The target is the Apea-like HEPN domain-containing protein.

Target sequence: MAKRYKEYTDTEKEFYFYIGLLSDRFAKMEVLVRDMLGAFISDDDVLNAYLFEKNGLNENIQIIKTINKKHNYEPQVLAGILNEVSYIKSERNSFIHGIWSEPKAKDNDIIIYCSSPKMKFEEEPNGKKWIFGHGKSVRLSYIKKLVSRVDDVMISQQAFVERLKNFDLEFWMAKG

Starting minibinder sequence: GLSPPDPRGARRRAARKFTFIIRFFDRLAFETGDPRIQRLVLLAIRVFNRQFGRRFDTRNWRWFQRFRKTPAGRRFLAE

Computed backbone of the complex, before any changes:
């Protein structure tokens, strides 16, 4: 049963604050992936928006990779950024859609237990049975680290966009 | 401030940018077979036709010329 806002302790509110912060940062990171894609295409933000605004994050990542196979612009830096974005997405997705317990103080940290509502069919030595998806624990310290990773990759994304916008891509393409 | 429009020049520049983008993606779609790039070519052509009120000229496009011969390509052109 969910509590009303006034019933949460300051500690519990801190957990939910960092979940909100993670969500905000993740959305901005996704926008920066679209900006990275747009920087390969044109300096026209309206045109770029028409082309890419409805694409999912993974779609944009794969399009960037396909484009850069031809351009070969900073391929190691780009791979590093896109791998980090993919990692952050995978880590966030491992818990964000689950069923959460209320936050609890534990081990000088704050923890939730998160479980998947999906049942899985498993075969066991004594027969077959349906098993709920496995649960995991999620600590506030882990969420803070994830937010920090998002902030760090966003700096790299912004710098990459600026360098690419200043790179003479048309001249590079013409040389073939 | 100073910001006099040149609407005919701006429209011509935008059309050239779109044509370059479509050409780049069509070549990329042909070379890679990547369905994400193929969908992007089709989206760009639709946007071009809507924005500039004319049919995009596809005579020299590698991937699109193959695509237009498929059932999906025929449906796209009929839209």
């Amino acid at each position: 049963m969910a509590k009303r806002y006034k019933e949460y302790t300051d500690t519990e509110k801190e957990f939910y604050f960092y979940i909100g912060l993670l969500s905000d940062r993740f959305a901005k990171m996704e926008v920066l992936v679209r900006d990275m894609l747009g920087a390969f295409i044109s300096d026209d933000d309206v045109l770029n928006a028409y082309l890419f605004e409805k694409n999912g994050l993974n779609e944009n990542i794969q399009i960037i990779k396909t484009i850069n196979k031809k351009h070969n612009y900073e391929p190691q830096v780009l791979a590093g950024i896109l791998n980090e974005v993919s990692y952050i997405k995978s880590e966030r997705n491992s818990f964000i859609h689950g069923i959460w317990s209320e936050p609890k103080a534990k081990d000088n940290d704050i923890i939730i237990y998160c479980s998947s509502p999906k049942m899985k069919f498993e075969e066991e030595p004594n027969g077959k049975k349906w098993i709920f998806g496995h649960g995991k624990s999620v600590r506030l310290s882990y969420i803070k680290k994830l937010v920090s990773r998002v902030d760090d990759v966003m700096i790299s994304q912004q710098a990459f966009v600026e360098r690419l916008k200043n790179f003479d891509l048309e001249f590079w393409m013409a040389k073939g | 401030g100073l910001s006099p429009p040149d609407p005919r020049g701006a429209r011509r520049r935008a059309a050239r940018k779109f044509t370059f983008i479509i050409r780049f993606f069509d070549r990329l779609a042909f070379e890679t077979g990547d369905p994400r790039i193929q969908r992007l070519v089709l989206l760009a052509i639709r946007v071009f036709n809507r924005q500039f009120g004319r049919r995009f000229d596809t005579r020299n496009w590698r991937w699109f010329q193959r695509f237009r011969k498929t059932p999906a390509g025929r449906r796209f052109l009929a839209e």

All structures and outcomes here are computed, with no experimental measurement behind them.

## Variant 1

Q: Does replacing binder Glu31 with Pro and Leu40 with Ala strengthen or weaken the complex?

A: It greatly weakens the predicted complex, so the starting design remains the reference, meaning the best design so far. In the reference, Glu31 forms a salt bridge with target Lys70, and Leu40 rests against target Leu51 and Phe52. The variant cannot be placed reliably on the target. Proline may disturb the first helix and alanine may leave a hydrophobic gap, but their effects cannot be separated.

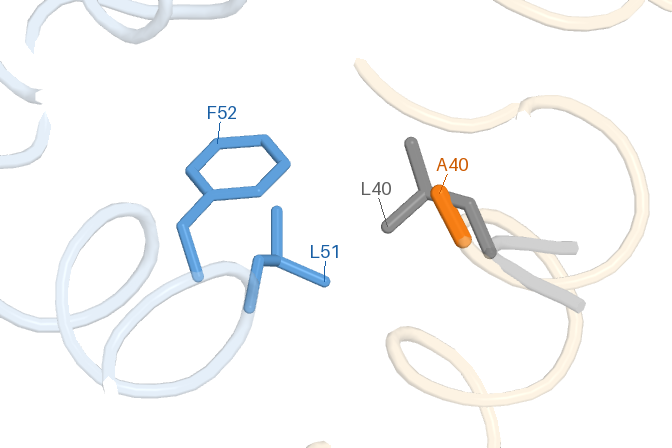
Binder Leu40 to Ala, with the old side chain in gray, the new one in orange, and target Leu51 and Phe52 in blue. Here and below, any dashes link polar atoms that lie close in one sampled model; the description keeps to bonds found in a majority of the models.

## Variant 2

Q: With Arg36 to Lys and Ala44 to Lys, does the binder retain, exceed or fall short of the reference's binding?

A: Its predicted binding falls short, and neither replacement is kept. Binder Arg36 lies along target Glu59, Gln62 and Ile63, while binder Ala44 just grazes target Leu51. No dependable arrangement emerges for the variant. Lysine may fit position 36 less well, or bring unwelcome charge near a hydrophobic surface at 44.

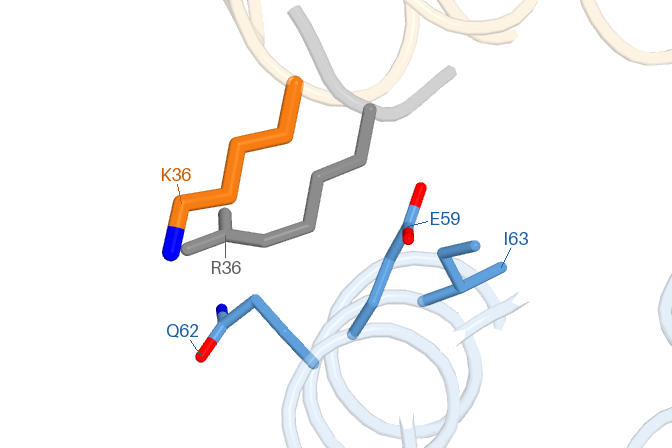
Binder Arg36 to Lys, beside target Glu59, Gln62 and Ile63.

## Variant 3

Q: Would one expect the Gln51 to Met variant to bind less well than the reference?

A: No, comparable binding is expected, and the reference stands. Neither side chain touches the target consistently, which may explain the tolerance. Elsewhere, binder Phe18 gains packing against target Leu51 and binder Asp34 against target Thr66, while binder Leu28 loses contact with target Lys70.

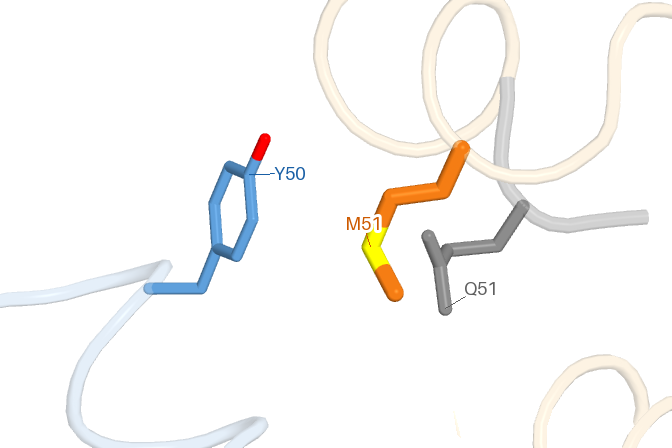
Binder Gln51 to Met, with target Tyr50.

## Variant 4

Q: Does the binder lose or gain affinity with Arg36 to Lys and Leu40 to Glu?

A: It loses predicted affinity, and the pair is dropped. In the reference, Arg36 meets target Glu59, Gln62 and Ile63, and Leu40 covers target Leu51 and Phe52. The variant's placement is uncertain. A carboxylate probably suits that oily patch poorly, though the lysine may contribute too.

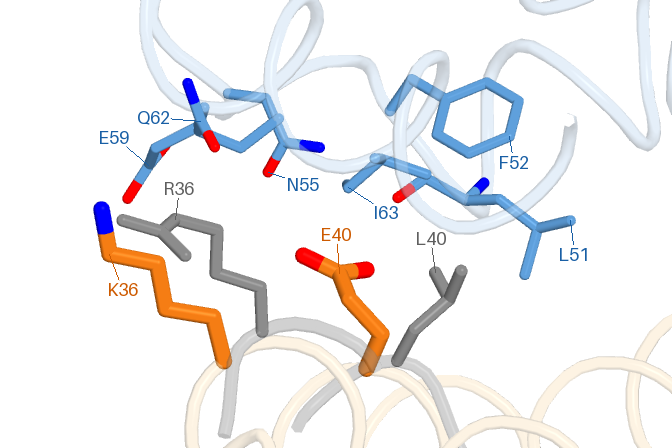
Binder Arg36 to Lys and Leu40 to Glu, with target Leu51, Phe52, Asn55, Glu59, Gln62 and Ile63.

## Variant 5

Q: Do binder Leu28 to Trp and Arg36 to His strengthen or weaken the complex?

A: They weaken it in the prediction and are not kept. Binder Leu28 nestles among target Thr66, Ile67 and Lys70, along the same target helix that binder Arg36 touches. The new contacts are unresolved. Tryptophan may be too bulky, or histidine too short to stand in for arginine.

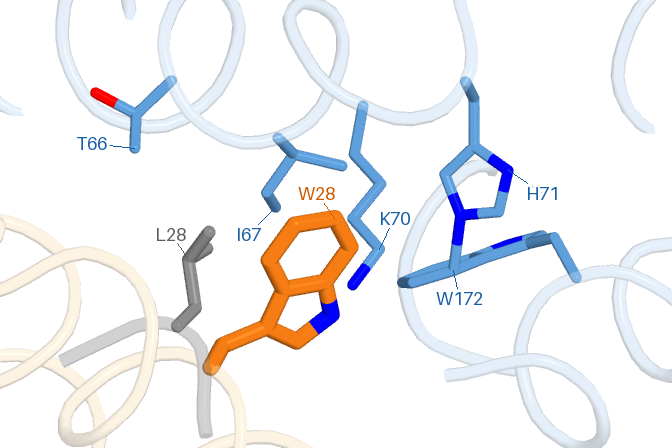
Binder Leu28 to Trp, with target Thr66, Ile67, Lys70, His71 and Trp172.

## Variant 6

Q: Does the Phe25 to Gln variant retain, exceed or fall short of the reference's binding?

A: It is predicted to fall short, so Phe25 stays. This binder ring sits against target Ile41 and Ile67, and with glutamine the model finds no convincing way to dock. A polar amide is likely a poor partner for these hydrocarbon side chains.

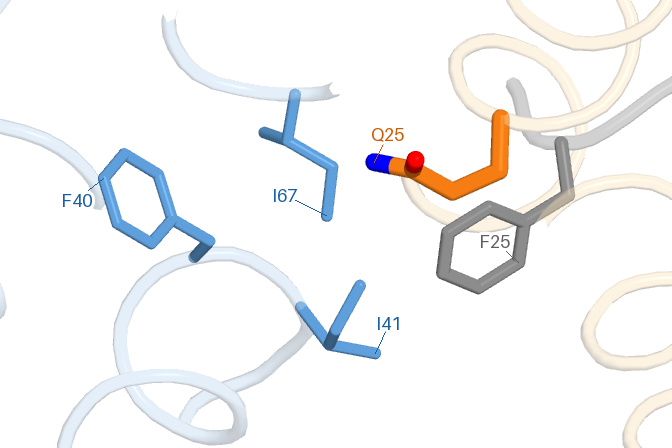
Binder Phe25 to Gln, near target Phe40, Ile41 and Ile67.

## Variant 7

Q: Would one expect the binder to hold the target less well with Phe24 to Met and Gln51 to Leu?

A: Yes, weaker binding is expected, and the reference is unchanged. Binder Phe24 contacts target Ile67, His71 and Met173, whereas binder Gln51 has no lasting partner. The variant's binding geometry is unclear. Losing the broad, rigid ring is a plausible cause, but that replacement is not tested alone.

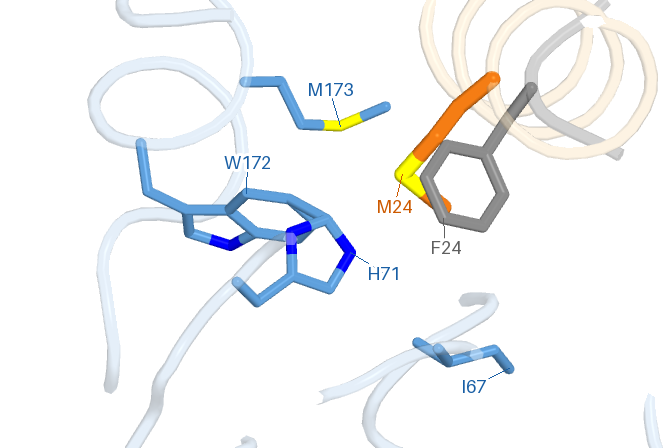
Binder Phe24 to Met, with target Ile67, His71, Trp172 and Met173.

## Variant 8

Q: Is affinity lost or gained with binder Leu28 to Gln and Ile37 to Val?

A: Predicted affinity drops sharply, and both are discarded. In the reference, Leu28 touches target Thr66, Ile67 and Lys70, and Ile37 touches target Ile63 and Thr66. The variant has no trustworthy placement. One replacement adds polarity and the other trims a carbon, so together they may erode the hydrophobic cover of this target helix.

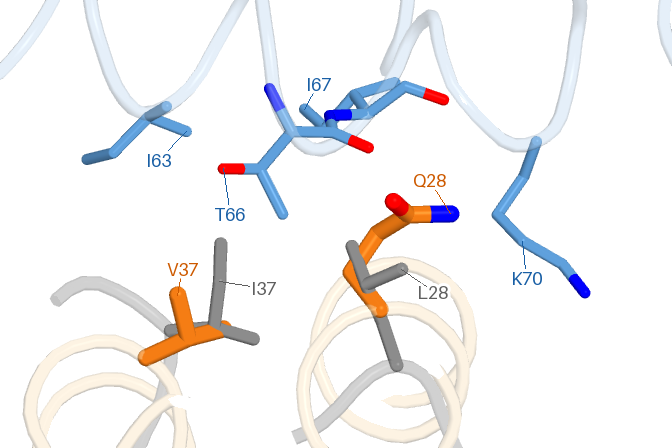
Binder Leu28 to Gln and Ile37 to Val, overlaid on the reference pose, with target Ile63, Thr66, Ile67 and Lys70.

## Variant 9

Q: Do binder Ile21 to Ala and Glu31 to Asp strengthen or weaken the complex?

A: They do neither in the prediction, and the reference stands. Ala21 still meets target Ile41, but the shorter Asp31 only brushes target Lys70, giving up the salt bridge. Binder Lys17 and Phe18 gain packing against target Asp43 and Leu51, respectively. Either these gains compensate, or the lost bulk and salt bridge matter little.

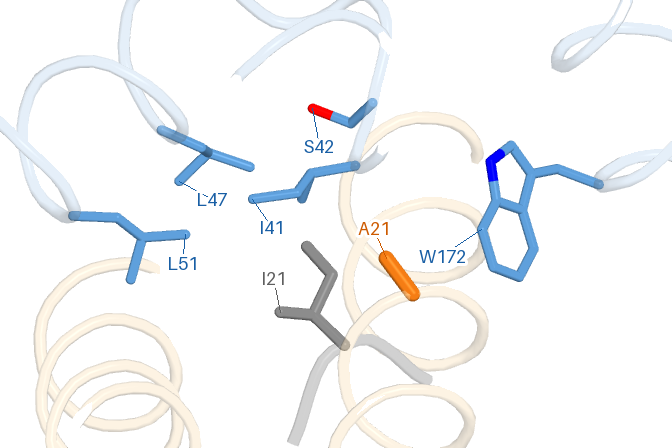
Binder Ile21 to Ala, with target Ile41, Ser42, Leu47, Leu51 and Trp172.

## Variant 10

Q: With Lys17 to Leu and Arg39 to Leu, does the binder retain, exceed or fall short of the reference's binding?

A: Its computed binding falls far short, and neither is kept. Binder Lys17 and Arg39 form salt bridges with target Asp43 and Glu59, respectively, which leucine cannot do. The variant does not dock reliably. Removing both charges near these acids may be the cause, though this does not show that either bridge is essential.

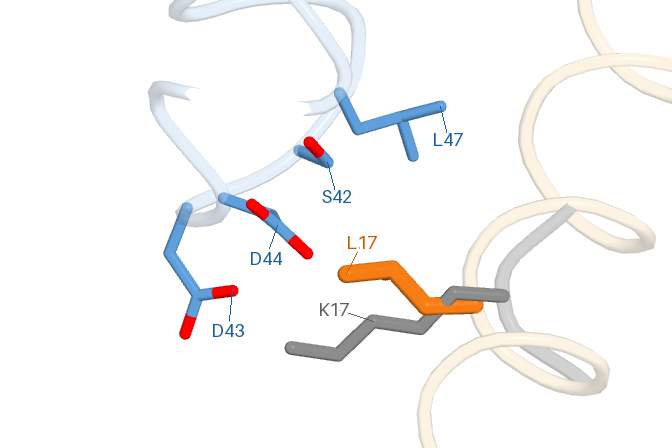
Binder Lys17 to Leu, overlaid on the reference pose, with target Ser42, Asp43, Asp44 and Leu47.

## Variant 11

Q: Would one expect the Leu28 to Arg variant to bind less well than the reference?

A: Yes, weaker binding is expected, so Leu28 stays. Leucine fits against target Thr66, Ile67 and Lys70, while arginine's contacts cannot be assigned with confidence. A long, positive side chain probably fits this spot poorly and may repel target Lys70.

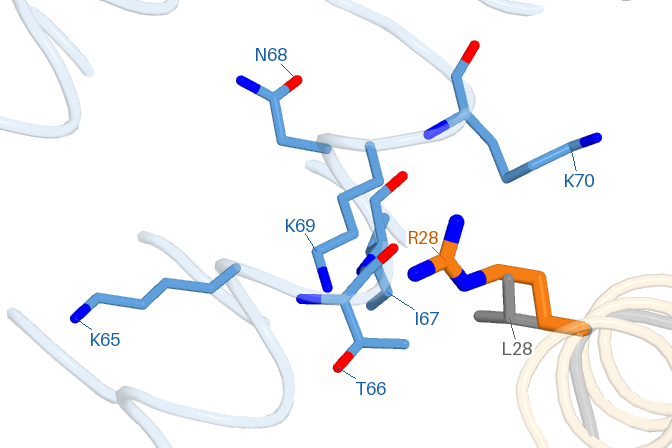
Binder Leu28 to Arg, overlaid on the reference pose, with target residues Lys65 through Lys70.

## Variant 12

Q: Does the binder lose or gain affinity with Phe20 to Leu?

A: It gains predicted affinity, and this variant becomes the reference. Position 20 lies in the binder's first helix, and neither side chain makes a persistent target contact in this comparison. The contacts do not explain the gain.

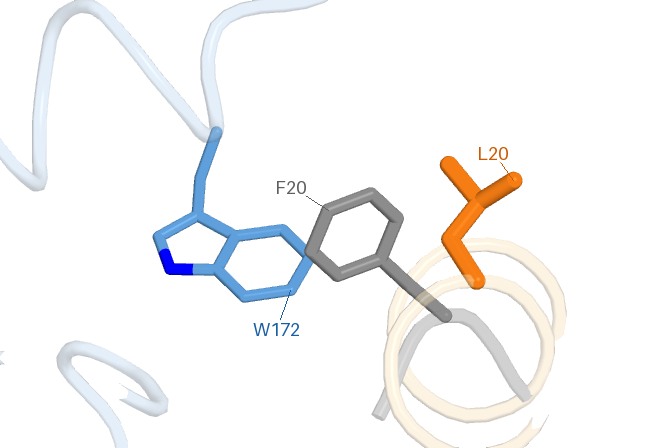
Binder Phe20 to Leu, with target Trp172.

## Variant 13

Q: Do binder Val47 to Ala and Arg68 to Ala strengthen or weaken the complex?

A: They strengthen the modelled complex, and both join Leu20 in the reference. In the second helix, Ala47 rests against target Tyr50 as valine did. Position 68, in the third helix, has no regular target partner before or after. A smaller residue may sit more comfortably against the tyrosine, but neither replacement can be credited alone.

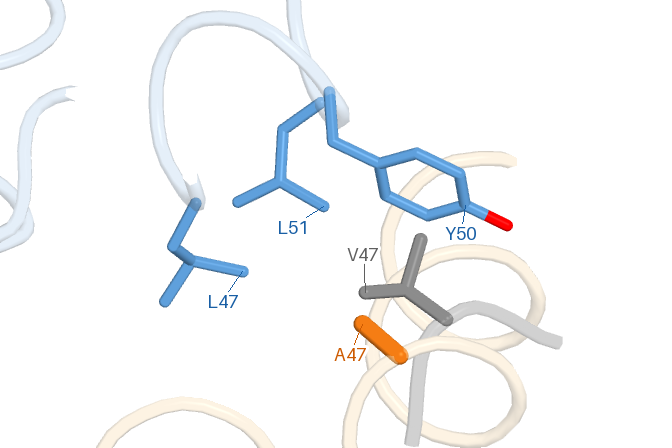
Binder Val47 to Ala, beside target Leu47, Tyr50 and Leu51.

## Variant 14

Q: Does the Trp61 to Leu variant retain, exceed or fall short of the reference's binding?

A: It is predicted to exceed it, and Leu61 is carried forward. This binder loop position has no stable target contact with either residue. Elsewhere, binder Phe25 gains contact with target Leu51, and binder Lys17 loses its salt bridge to target Asp43. The loop may influence how the helices settle, but the contacts offer no direct explanation.

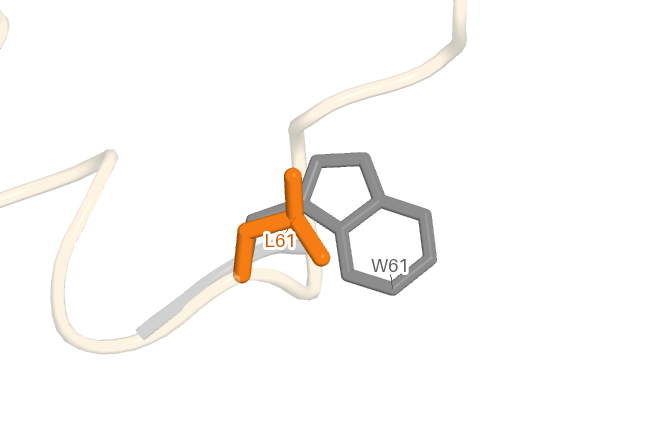
Binder Trp61 to Leu, with no target residue close enough to be drawn.

## Variant 15

Q: Would one expect the Arg36 to Glu variant to bind less well than the reference?

A: Yes, much weaker binding is expected, so Arg36 stays. Glutamate still lies against target Glu59 and Ile63, but it no longer reaches target Gln62 and puts its negative charge close to Glu59. Binder Leu43 also loses contact with target Leu51. Repulsion between the acids is a likely cause.

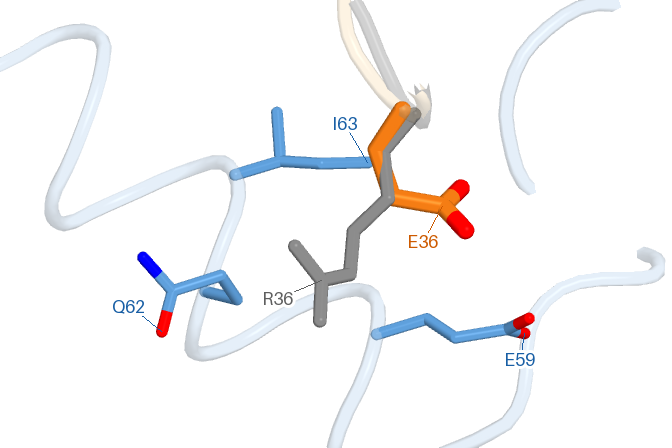
Binder Arg36 to Glu, beside target Glu59, Gln62 and Ile63.

## Variant 16

Q: Is affinity lost or gained with binder Arg39 to Lys?

A: Neither, according to the prediction, and the reference keeps Arg39. Arginine makes a hydrogen bond to target Asn55 and a salt bridge with target Glu59, whereas lysine holds no consistent contact. These particular bonds seem dispensable, at least while the positive charge remains.

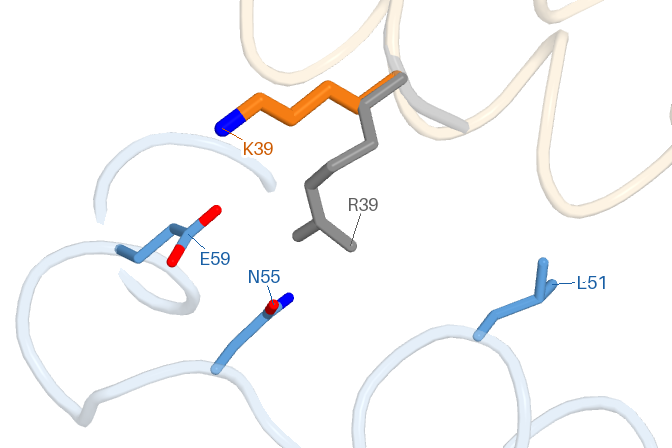
Binder Arg39 to Lys, with target Leu51, Asn55 and Glu59.

## Variant 17

Q: Does binder Phe25 to Tyr strengthen or weaken the complex?

A: It greatly weakens the predicted complex and is not kept. Phenylalanine touches target Ile41 and Leu51. Tyrosine keeps Ile41, trades Leu51 for target Ile67 and Met173, and hydrogen-bonds to the backbone of target Phe40.

Its neighbours change too. Binder Phe24 and Leu28 lose target Ile67 and Lys70, respectively, while binder Arg27 loses its hydrogen bond to the target Met173 backbone and approaches the like-charged Lys70. Binder Lys17 regains its salt bridge with target Asp43. Accommodating the hydroxyl appears to cost more than the new bonds repay.

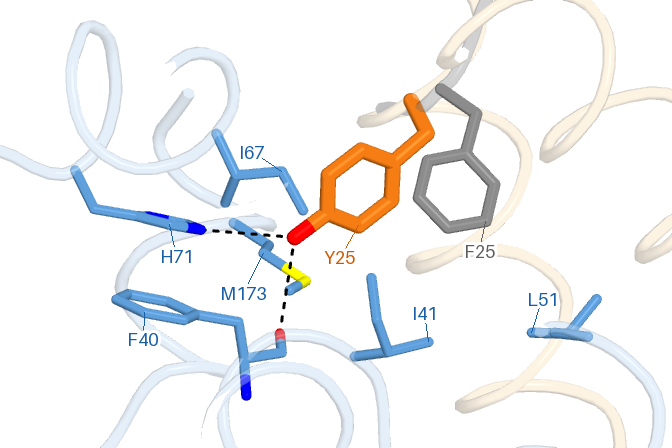
Binder Phe25 to Tyr, with target Phe40, Ile41, Leu51, Ile67, His71 and Met173.

## Variant 18

Q: Does the Leu28 to Phe variant retain, exceed or fall short of the reference's binding?

A: Its predicted binding falls far short, so Leu28 stays. Leucine's fit against target Thr66, Ile67 and Lys70 gives way to an uncertain placement. Since phenylalanine is also hydrophobic, size and shape probably matter here as well as polarity.

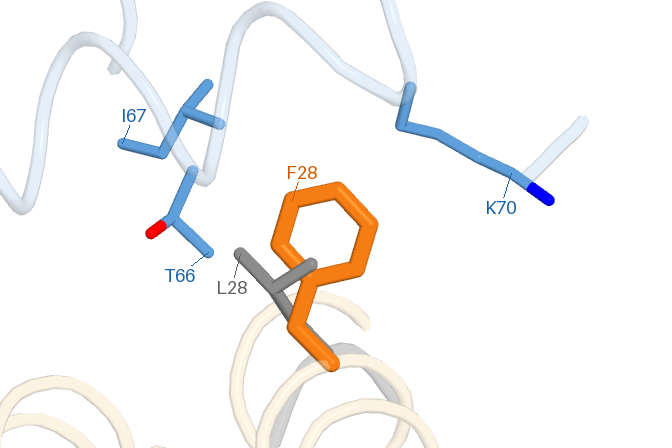
Binder Leu28 to Phe, beside target Thr66, Ile67 and Lys70.

## The resulting design

The overall best is variant 14, which carries Phe20 to Leu, Val47 to Ala, Trp61 to Leu and Arg68 to Ala. Its predicted binding is far better than the starting design's, and its interface is modelled with confidence.

Final sequence: GLSPPDPRGARRRAARKFTLIIRFFDRLAFETGDPRIQRLVLLAIRAFNRQFGRRFDTRNLRWFQRFAKTPAGRRFLAE

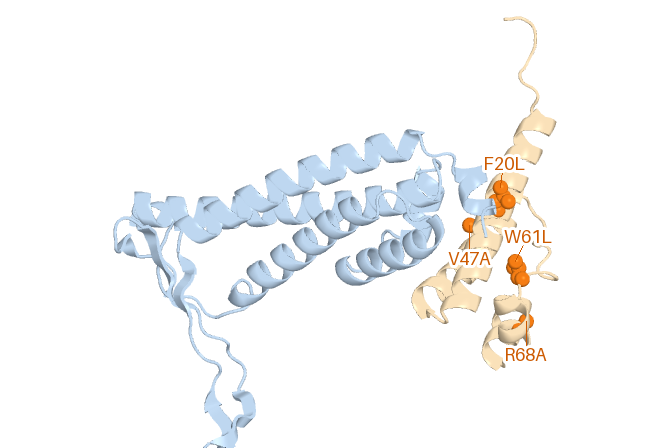
The whole final complex, with the target in pale blue, the binder in pale orange, and side chains that differ from the start as orange spheres.

## What this target wants

The predictions favor a hydrophobic face spanning the binder's first two helices. Binder Phe24, Phe25 and Leu28 cover target Ile41, Leu51, Thr66, Ile67, Lys70, His71 and Met173, while binder Ile37, Leu40 and Leu43 extend the face over target Tyr50, Phe52 and Ile63. Single replacements give the clearest support to phenylalanine at 25, where polar groups fare poorly, and leucine at 28, where positive charge and aromatic bulk do. Support for Phe24, Ile37 and Leu40 comes only from paired replacements, and Leu43 is untested.

Around this face, the predictions favor arginine at binder position 36, near target Glu59, and strongly disfavor an acid there. Arginine or lysine serves at 39. Removing the charges at 17 and 39 together is best avoided, as is combining proline at 31 with alanine at 40, yet individual salt bridges can be lost without a net predicted penalty.

Finally, the predictions favor leucine over the original aromatic residues at binder positions 20 and 61, and alanines at 47 and 68 as a pair. Binder Leu20 touches target Glu170 in the final model, but direct contacts account for little of these gains, which suggests that positions at the rim and away from the interface also deserve attention.